Designing a minibinder against a BPSL0067 family protein

The target is a BPSL0067 family protein: MATSSYLTQLSNETLIGKYSRNVDNAYGYECWDLVADATAISGSSPYWNAGTWKRGVSVIGNGNVAVGTAIATFAGTNNSYYGTYNHTGIFAGYRLNSAGAIDGFWMWEQNAPLGSAIRKGFYSISGSGVSDADNYYLVSV

The starting binder is: VEILEFTETEYLGGVRLEALVRDYALVFAPRKKKDGEVEWQVSLDRRFPDGKGPVYEHLGSSPPYPDEAAARAEYERVLAEL

Backbone model:
Amino acid sequence: MATSSYLTQLSNETLIGKYSRNVDNAYGYECWDLVADATAISGSSPYWNAGTWKRGVSVIGNGNVAVGTAIATFAGTNNSYYGTYNHTGIFAGYRLNSAGAIDGFWMWEQNAPLGSAIRKGFYSISGSGVSDADNYYLVSV
Amino acid sequence: VEILEFTETEYLGGVRLEALVRDYALVFAPRKKKDGEVEWQVSLDRRFPDGKGPVYEHLGSSPPYPDEAAARAEYERVLAEL
Repeated sequence: MATSSYLTQLSNETLIGKYSRNVDNAYGYECWDLVADATAISGSSPYWNAGTWKRGVSVIGNGNVAVGTAIATFAGTNNSYYGTYNHTGIFAGYRLNSAGAIDGFWMWEQNAPLGSAIRKGFYSISGSGVSDADNYYLVSV
Repeated sequence: VEILEFTETEYLGGVRLEALVRDYALVFAPRKKKDGEVEWQVSLDRRFPDGKGPVYEHLGSSPPYPDEAAARAEYERVLAEL
């Protein structure tokens, strides 16, 4: 869960167009750096090592994920975050179609495309790969 | 090739380029290794054109280059083929 202060800055768009902290000081401002920075308390976070992330419950299948929750794809071997291209961000709410059914969600993200700053992205259940909302899960740590 | 939008910004102490061609975003950017050495990469993504937030699909990245000019040449080669 993102801290209350960080989430307020994301929601008020204060951080849009800016970068998170580069928490491993390497390779640039990656998508998981945003999650680690948003969840950090006193310079530490349970999300600090993306190699330890495990796939939680489905974002779309749950339907009740709280805004500020860390979410990711887990396309690697044994549903791992590493080992292939994955994406992650901070959940920002569901979209409902005219029938009231969930058909996508928003999340705050960075490094999509490479080196791009924090933005609020939209993910549809009709997308593919990391653009498919159905491929997103809560990050369990 | 028709570039709909082009940006050049500072990123990690170097130059980042992004070109939007139809619904493709082509990026040239530095990356910094833990020892402080700089490499460069080229990345291609698809951005869907409807503007309702960035729906994107990662199509691929080059291997990292130790030579900026080599990565720039790859960027220009890919751009010309879009």

All structures here, and all verdicts on whether a mutation helps binding, are computed rather than measured.

Q: The first step mutates the binder with K32V+E57D. Lys32 pairs backbone to backbone with target Tyr27, and the backbone of Glu57 hydrogen-bonds to target Ser131. What should we expect?

A: The pair is predicted to strengthen binding and is carried forward. Val32 keeps the backbone pairing, while Asp57 hydrogen-bonds to target Ser128 and the Val130 backbone. Binder Phe48 gains contact with target Ser131, although binder Tyr56 loses hydrogen bonds. The shorter acid may fit this target loop better, but either mutation could be responsible.

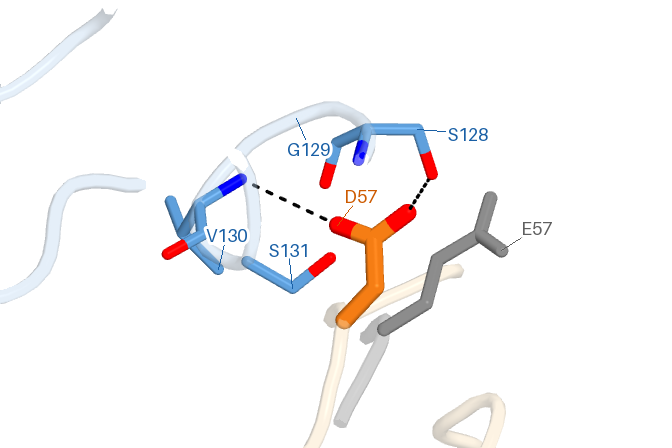
E57D beside target Ser128, Gly129, Val130 and Ser131, with the old side chain gray, the new one orange and target residues blue. In every panel, a dashed line is a polar contact in that particular model; the description keeps to bonds found in a majority of the models.

Q: Binder Arg31 rests against target Tyr27, and binder Asp57 bonds to target Ser128 and Val130. How does R31Y+D57E fare?

A: It is disfavored by the calculation and set aside. The binder adopts a different pose, with Tyr31 against target Tyr85 and Leu114, and Glu57 against target Phe122. The old contacts may have helped set its orientation.

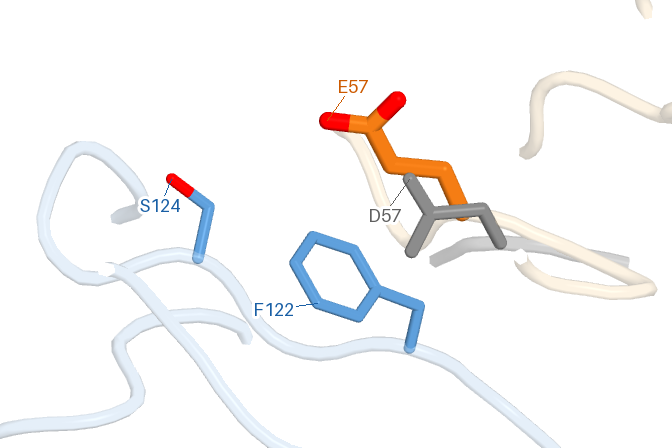
D57E near target Phe122 and Ser124, with the old binder laid onto the new pose.

Q: What about Y11F+V55Y+D57A? Tyr11 lies against target Tyr19, Tyr29 and Gly115 and hydrogen-bonds to the Tyr29 backbone. Val55 touches target Phe122, Tyr123 and Ser131, and Asp57 bonds to target Ser128 and Val130.

A: This variant is far inferior by the score. The pose shifts, leaving Phe11 on target Gly115, Tyr55 on target Trp106 and Phe122, and Ala57 on target Tyr123. Removing both a hydroxyl and a carboxylate probably costs useful hydrogen bonds, though the bulk at position 55 may matter too.

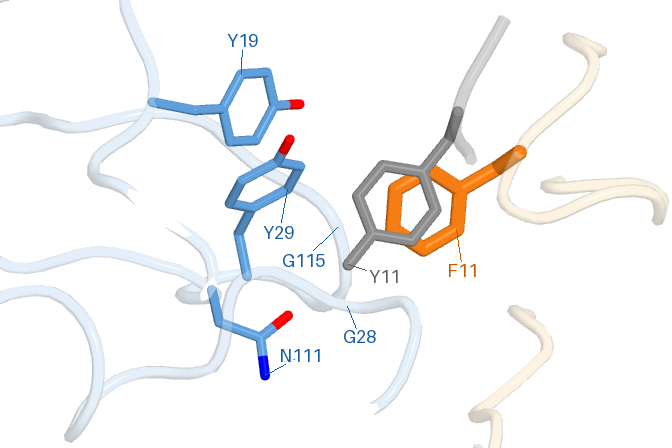
Y11F among target Tyr19, Gly28, Tyr29, Asn111 and Gly115.

Q: The next step is V27T+V32K+D45E. Val27 contacts target Pro113 and Leu114, Val32 pairs with the backbone of target Tyr27, and Asp45 meets target Pro113. Which way does it go?

A: It is expected to be a much weaker binder. No reliable pose emerges, so there are no new contacts to explain why. One possibility is that threonine's hydroxyl sits poorly against nonpolar proline and leucine.

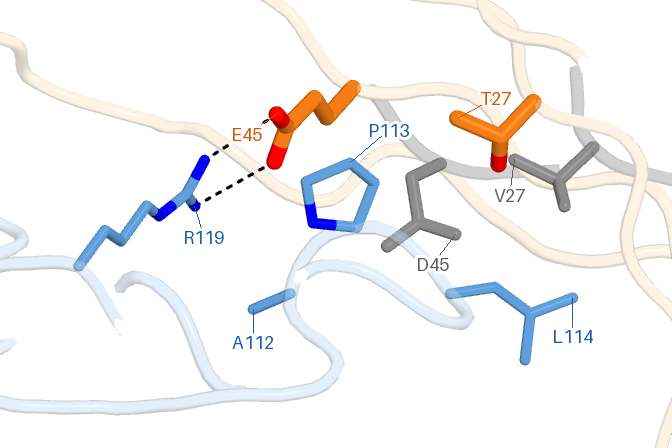
V27T and D45E near target Ala112, Pro113, Leu114 and Arg119.

Q: In the binder, Ser43 touches target Leu114, Gly53 has no lasting partner, and His58 leans on target Tyr85. What does S43T+G53P+H58Q do?

A: The calculation favors it, making this the best design so far. Thr43 and Gln58 keep the same partners, while Pro53 reaches target Arg119 and Lys120. Binder Lys52 also loses its contacts with target Phe122 and the like-charged Arg95. A stiffer loop and less repulsion are plausible reasons, though no mutation is tested alone.

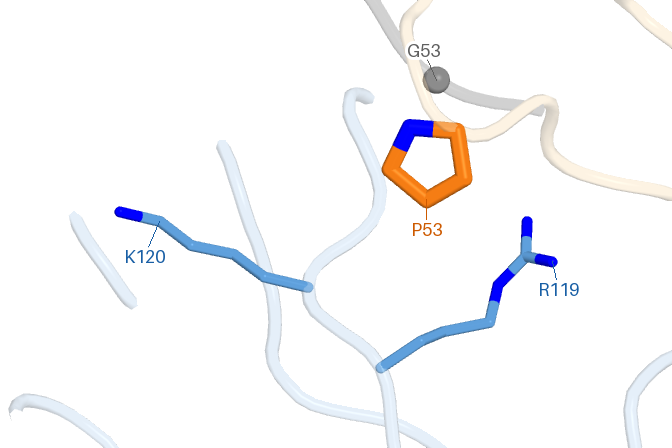
G53P beside target Arg119 and Lys120.

Q: Now consider L20V+E37T+V55S. Leu20 and Glu37 make no consistent contact with the target, while Val55 sits against target Gly121 and Tyr123. What follows?

A: The result is superior by the score, and all three mutations are kept. Val20 and Thr37 remain without regular partners. Ser55 still touches target Tyr123 and hydrogen-bonds to target Ser131 and the Phe122 backbone, and binder Pro53 now pairs with that same backbone. A small hydroxyl side chain seems well suited to the polar groups along this target strand, although the other mutations may contribute indirectly.

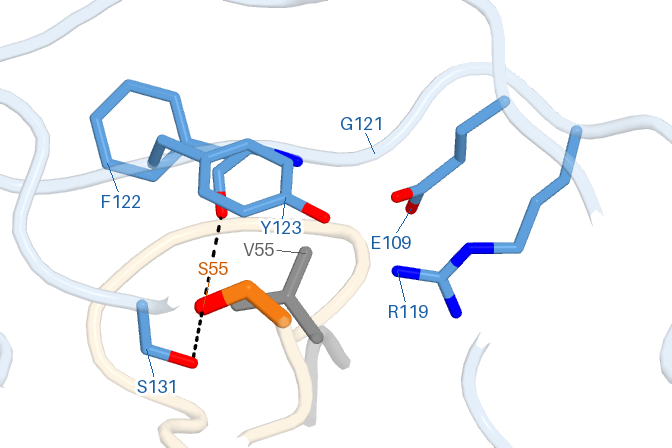
V55S among target Glu109, Arg119, Gly121, Phe122, Tyr123 and Ser131.

Q: How does D45M+P53Y+S55T compare? Asp45 touches target Pro113, Pro53 runs along target Arg119 through Phe122, and Ser55 bonds to target Phe122 and Ser131.

A: It is predicted to weaken binding. Met45 stays on target Pro113, and Tyr53 gains target Trp106 but gives up Arg119. Thr55 keeps the bond to target Ser131 but lacks the one to Phe122. Binder Val27, Ala29 and Tyr56 also lose contacts, suggesting that the larger side chains disturb the fit elsewhere.

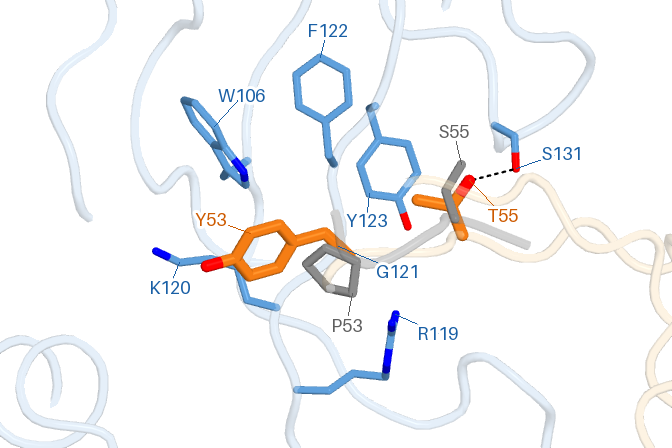
P53Y and S55T with target Trp106, Arg119 through Tyr123, and Ser131.

Q: Binder Tyr11 nestles among target Tyr19, Tyr29 and Gly115, and the backbone of binder Pro54 hydrogen-bonds to target Arg119. What comes of Y11S+P54Q?

A: The calculation strongly disfavors it and cannot place the binder with confidence. Serine is too small to replace an aromatic ring, and glutamine lacks proline's backbone restraint, so either loss could be the cause.

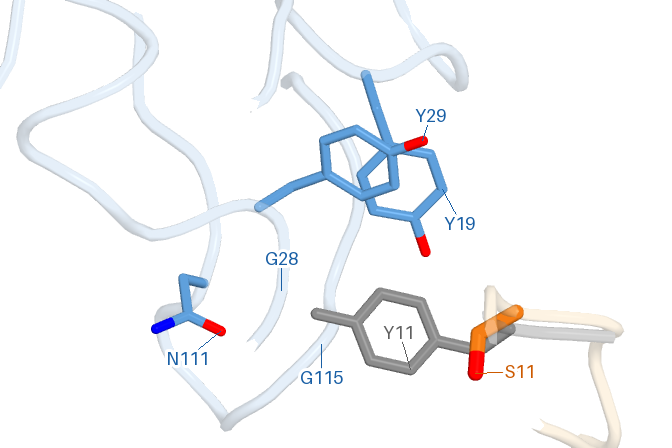
Y11S laid onto the earlier design's pose, near target Tyr19, Gly28, Tyr29, Asn111 and Gly115.

Q: And R16N+P53N? Arg16 bonds to the backbone of target Leu114 and touches Gly115. Pro53 contacts target Arg119, Lys120 and Gly121 and pairs with the Phe122 backbone.

A: Predicted binding is essentially unchanged, so the best design so far stays. Both asparagines preserve the bonds to the target backbone. Asn53 also touches target Trp106 and Gly121 and bonds to the Lys120 backbone, while binder Asp50 forms a salt bridge with target Arg95. These gains may merely offset lost packing and rigidity.

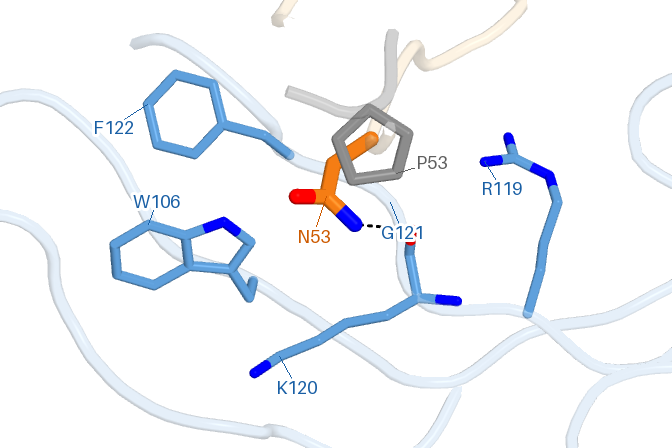
P53N with target Trp106 and Arg119 through Phe122.

Q: Take V32R+T43S+D57E. Val32 pairs with target Tyr27, and Thr43 touches target Leu114. Asp57 now lies against target Gly129 and Val130, with hydrogen bonds to Val130 and Ser131. What is the verdict?

A: Binding is predicted to weaken greatly. Arg32 and Ser43 keep their partners. Glu57 bonds to target Ser128 and Ser131 but leaves Gly129 and Val130, and binder Phe48 and Pro53 lose some of their earlier contacts. The longer acid may unsettle this region, though the contacts hardly explain so large a drop.

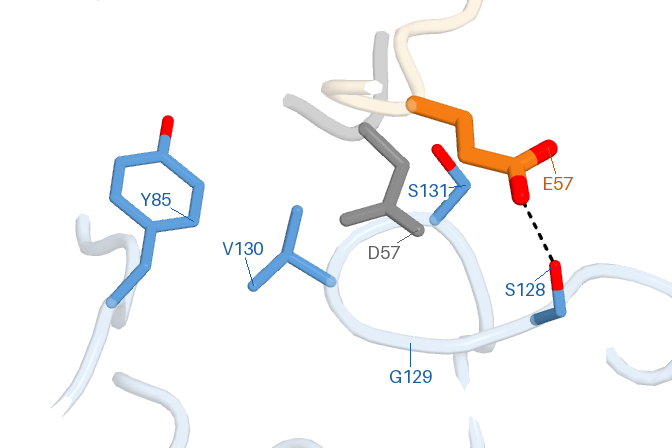
D57E near target Tyr85 and Ser128 through Ser131.

Q: In the binder, Arg16 engages target Leu114 and Gly115, Val32 pairs with target Tyr27, and Phe48 covers target Gly127, Ser128 and Ser131. Where does R16Q+V32W+F48N land?

A: It is greatly inferior by the score, with no dependable pose to inspect. Since Arg16 was replaced earlier without net cost, suspicion leans toward the lost phenyl ring or the bulky tryptophan, but that is only an inference.

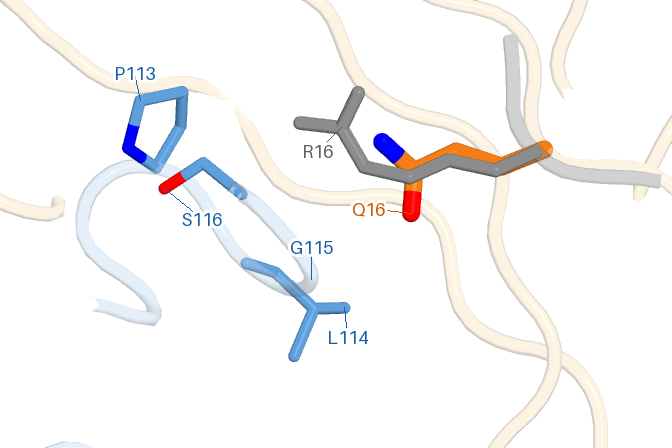
R16Q laid onto the earlier design's pose, beside target Pro113 through Ser116.

Q: What happens with D45P+P54D+Q58L? Asp45 meets target Pro113, Pro54 bonds through its backbone to target Arg119, and Gln58 rests on target Tyr85.

A: A far weaker binder is expected, and its placement is uncertain. Position 45 lies in a binder strand, where proline removes a backbone hydrogen-bond donor and could disrupt the sheet. Taking proline out of the loop at 54 may add to the trouble.

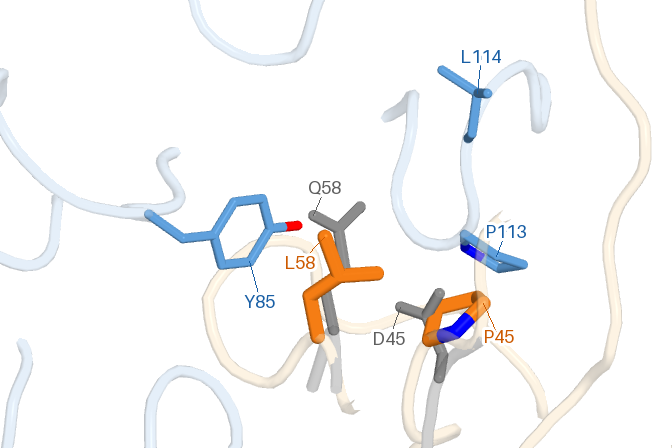
Q58L and D45P laid onto the earlier design's pose, near target Tyr85, Pro113 and Leu114.

Q: Next comes R16Q+P53E+Y56Q. Arg16 contacts target Leu114 and Gly115, and Pro53 follows target Arg119 through Phe122. Tyr56 presses on target Ala112, Pro113 and Arg119, with a backbone bond to Ser131. How does it do?

A: It is heavily disfavored by the calculation, which finds no convincing bound arrangement. Flexible polar side chains may be poor substitutes for the rings at 53 and 56, but the effects cannot be separated.

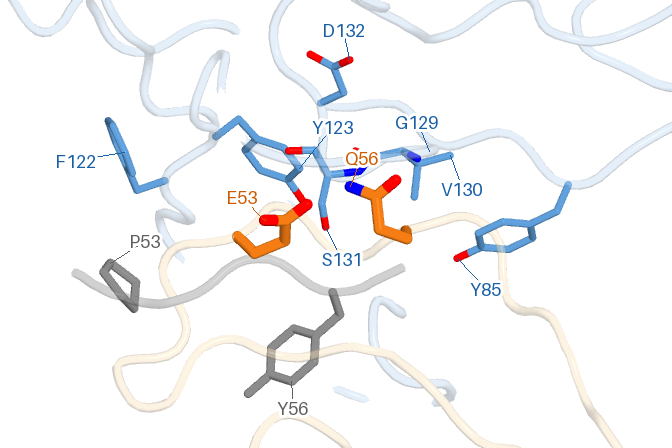
Y56Q and P53E laid onto the earlier design's pose, near target Tyr85, Phe122, Tyr123 and Gly129 through Asp132.

Q: Binder Lys52 only grazes target Trp106 and Phe122, while binder Asp57 engages target Gly129, Val130 and Ser131. What do we make of K52S+D57E?

A: It is inferior by the score. Ser52 just brushes target Phe122. Glu57 bonds to target Ser128 and Ser131 and still touches Val130, but loses the Val130 hydrogen bond and the Gly129 contact. Every step restoring Glu57 has scored lower, which suggests that aspartate's length fits better, though other mutations always accompany it.

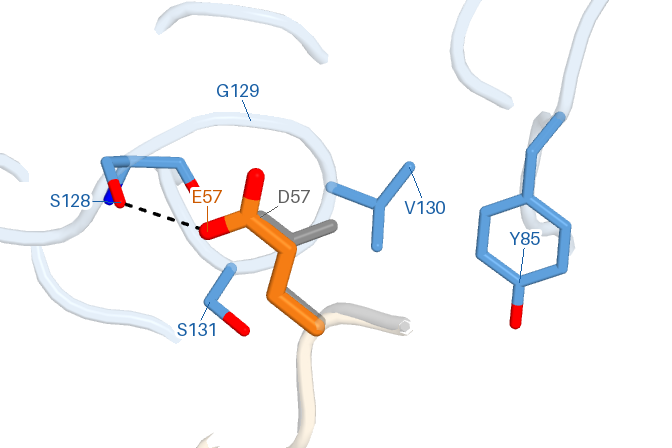
D57E beside target Tyr85, Ser128, Gly129, Val130 and Ser131.

Q: What of R16T+F48N+S55V? Arg16 meets target Leu114 and Gly115, Phe48 lies over target Gly127, Ser128 and Ser131, and Ser55 bonds to target Phe122 and Ser131.

A: The combination is predicted to weaken binding sharply, and no trustworthy pose results. Valine cannot make serine's side-chain hydrogen bonds, and asparagine offers less packing surface than phenylalanine. Both losses fall around target Ser131 and may compound each other.

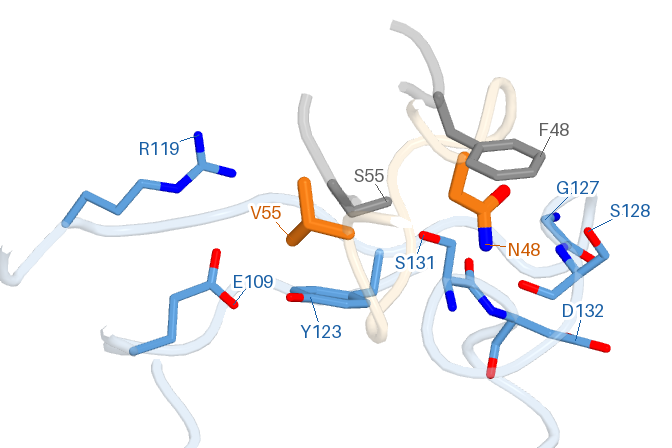
S55V and F48N laid onto the earlier design's pose, near target residues including Tyr123, Gly127, Ser128 and Ser131.

Q: Binder Ala29 touches target Leu114, and binder Pro54 has its backbone bond to target Arg119. How does A29S+P54H turn out?

A: The calculation disfavors it by a wide margin. Ser29 and His54 keep those contacts, and only the contact of binder Pro53 with target Arg119 disappears, which explains little. A hydroxyl beside leucine or a looser loop might be responsible.

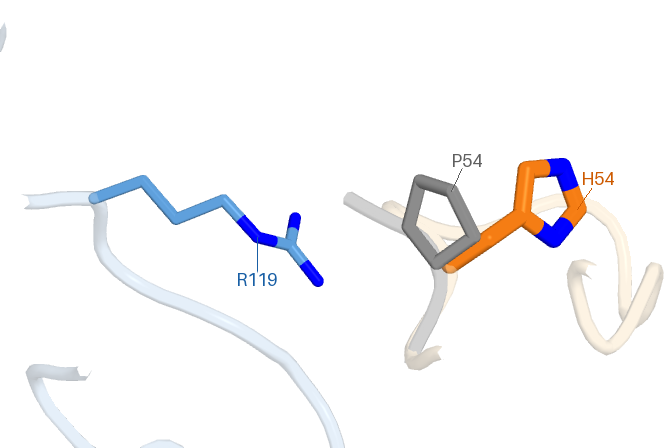
P54H beside target Arg119.

Q: Consider A29M+K52R+Q58V. Ala29 sits against target Leu114, Lys52 skims target Trp106 and Phe122, and Gln58 contacts target Tyr85. What is the effect?

A: This is expected to be a much weaker binder, and its pose is unresolved. Methionine may crowd target Leu114 where alanine fits, but without contacts the other mutations remain just as suspect.

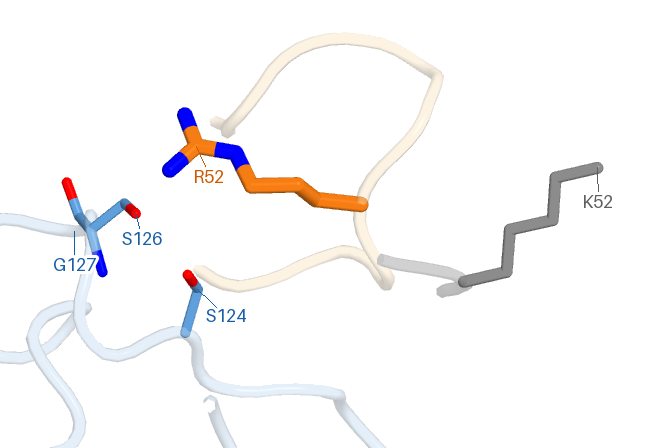
K52R laid onto the earlier design's pose, near target Ser124, Ser126 and Gly127.

The best design overall comes from the sixth step and carries L20V+K32V+E37T+S43T+G53P+V55S+E57D+H58Q. It is predicted to bind far more strongly than the start, with a confidently modelled interface.

Its sequence is: VEILEFTETEYLGGVRLEAVVRDYALVFAPRVKKDGTVEWQVTLDRRFPDGKPPSYDQLGSSPPYPDEAAARAEYERVLAEL

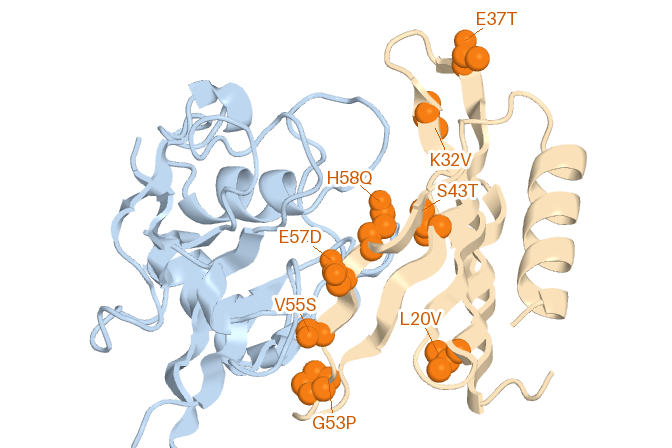
The final complex, with the target pale blue, the binder pale orange and side chains that differ from the start as orange spheres.

What, then, does this target want? Because mutations always came in groups, preferences at single positions are inferences. Along the target strand from Arg119 to Tyr123, the predictions favor backbone pairing from binder position 53, where proline serves and asparagine appears tolerated, followed by proline at 54 and a small hydrogen-bonding serine at 55. Against the target loop from Gly127 to Ser131, they favor an aromatic ring at binder position 48 and the short acid aspartate at 57.

Around target Pro113 and Leu114, the favored designs keep compact binder residues, Val27, Ala29, Thr43 and Asp45, along with the ring of Tyr56. Binder Tyr11 supplies both packing and a hydrogen bond at target Tyr29, binder Val32 pairs with the backbone of target Tyr27, and binder Gln58 rests on target Tyr85.

The predictions disfavor combinations that strip the binder's aromatic residues at 11, 48 or 56, replace Pro54, lengthen Asp57, or put polar or bulky groups in place of Val27 or Ala29. They favor a close fit to the target's backbone over simply adding larger side chains.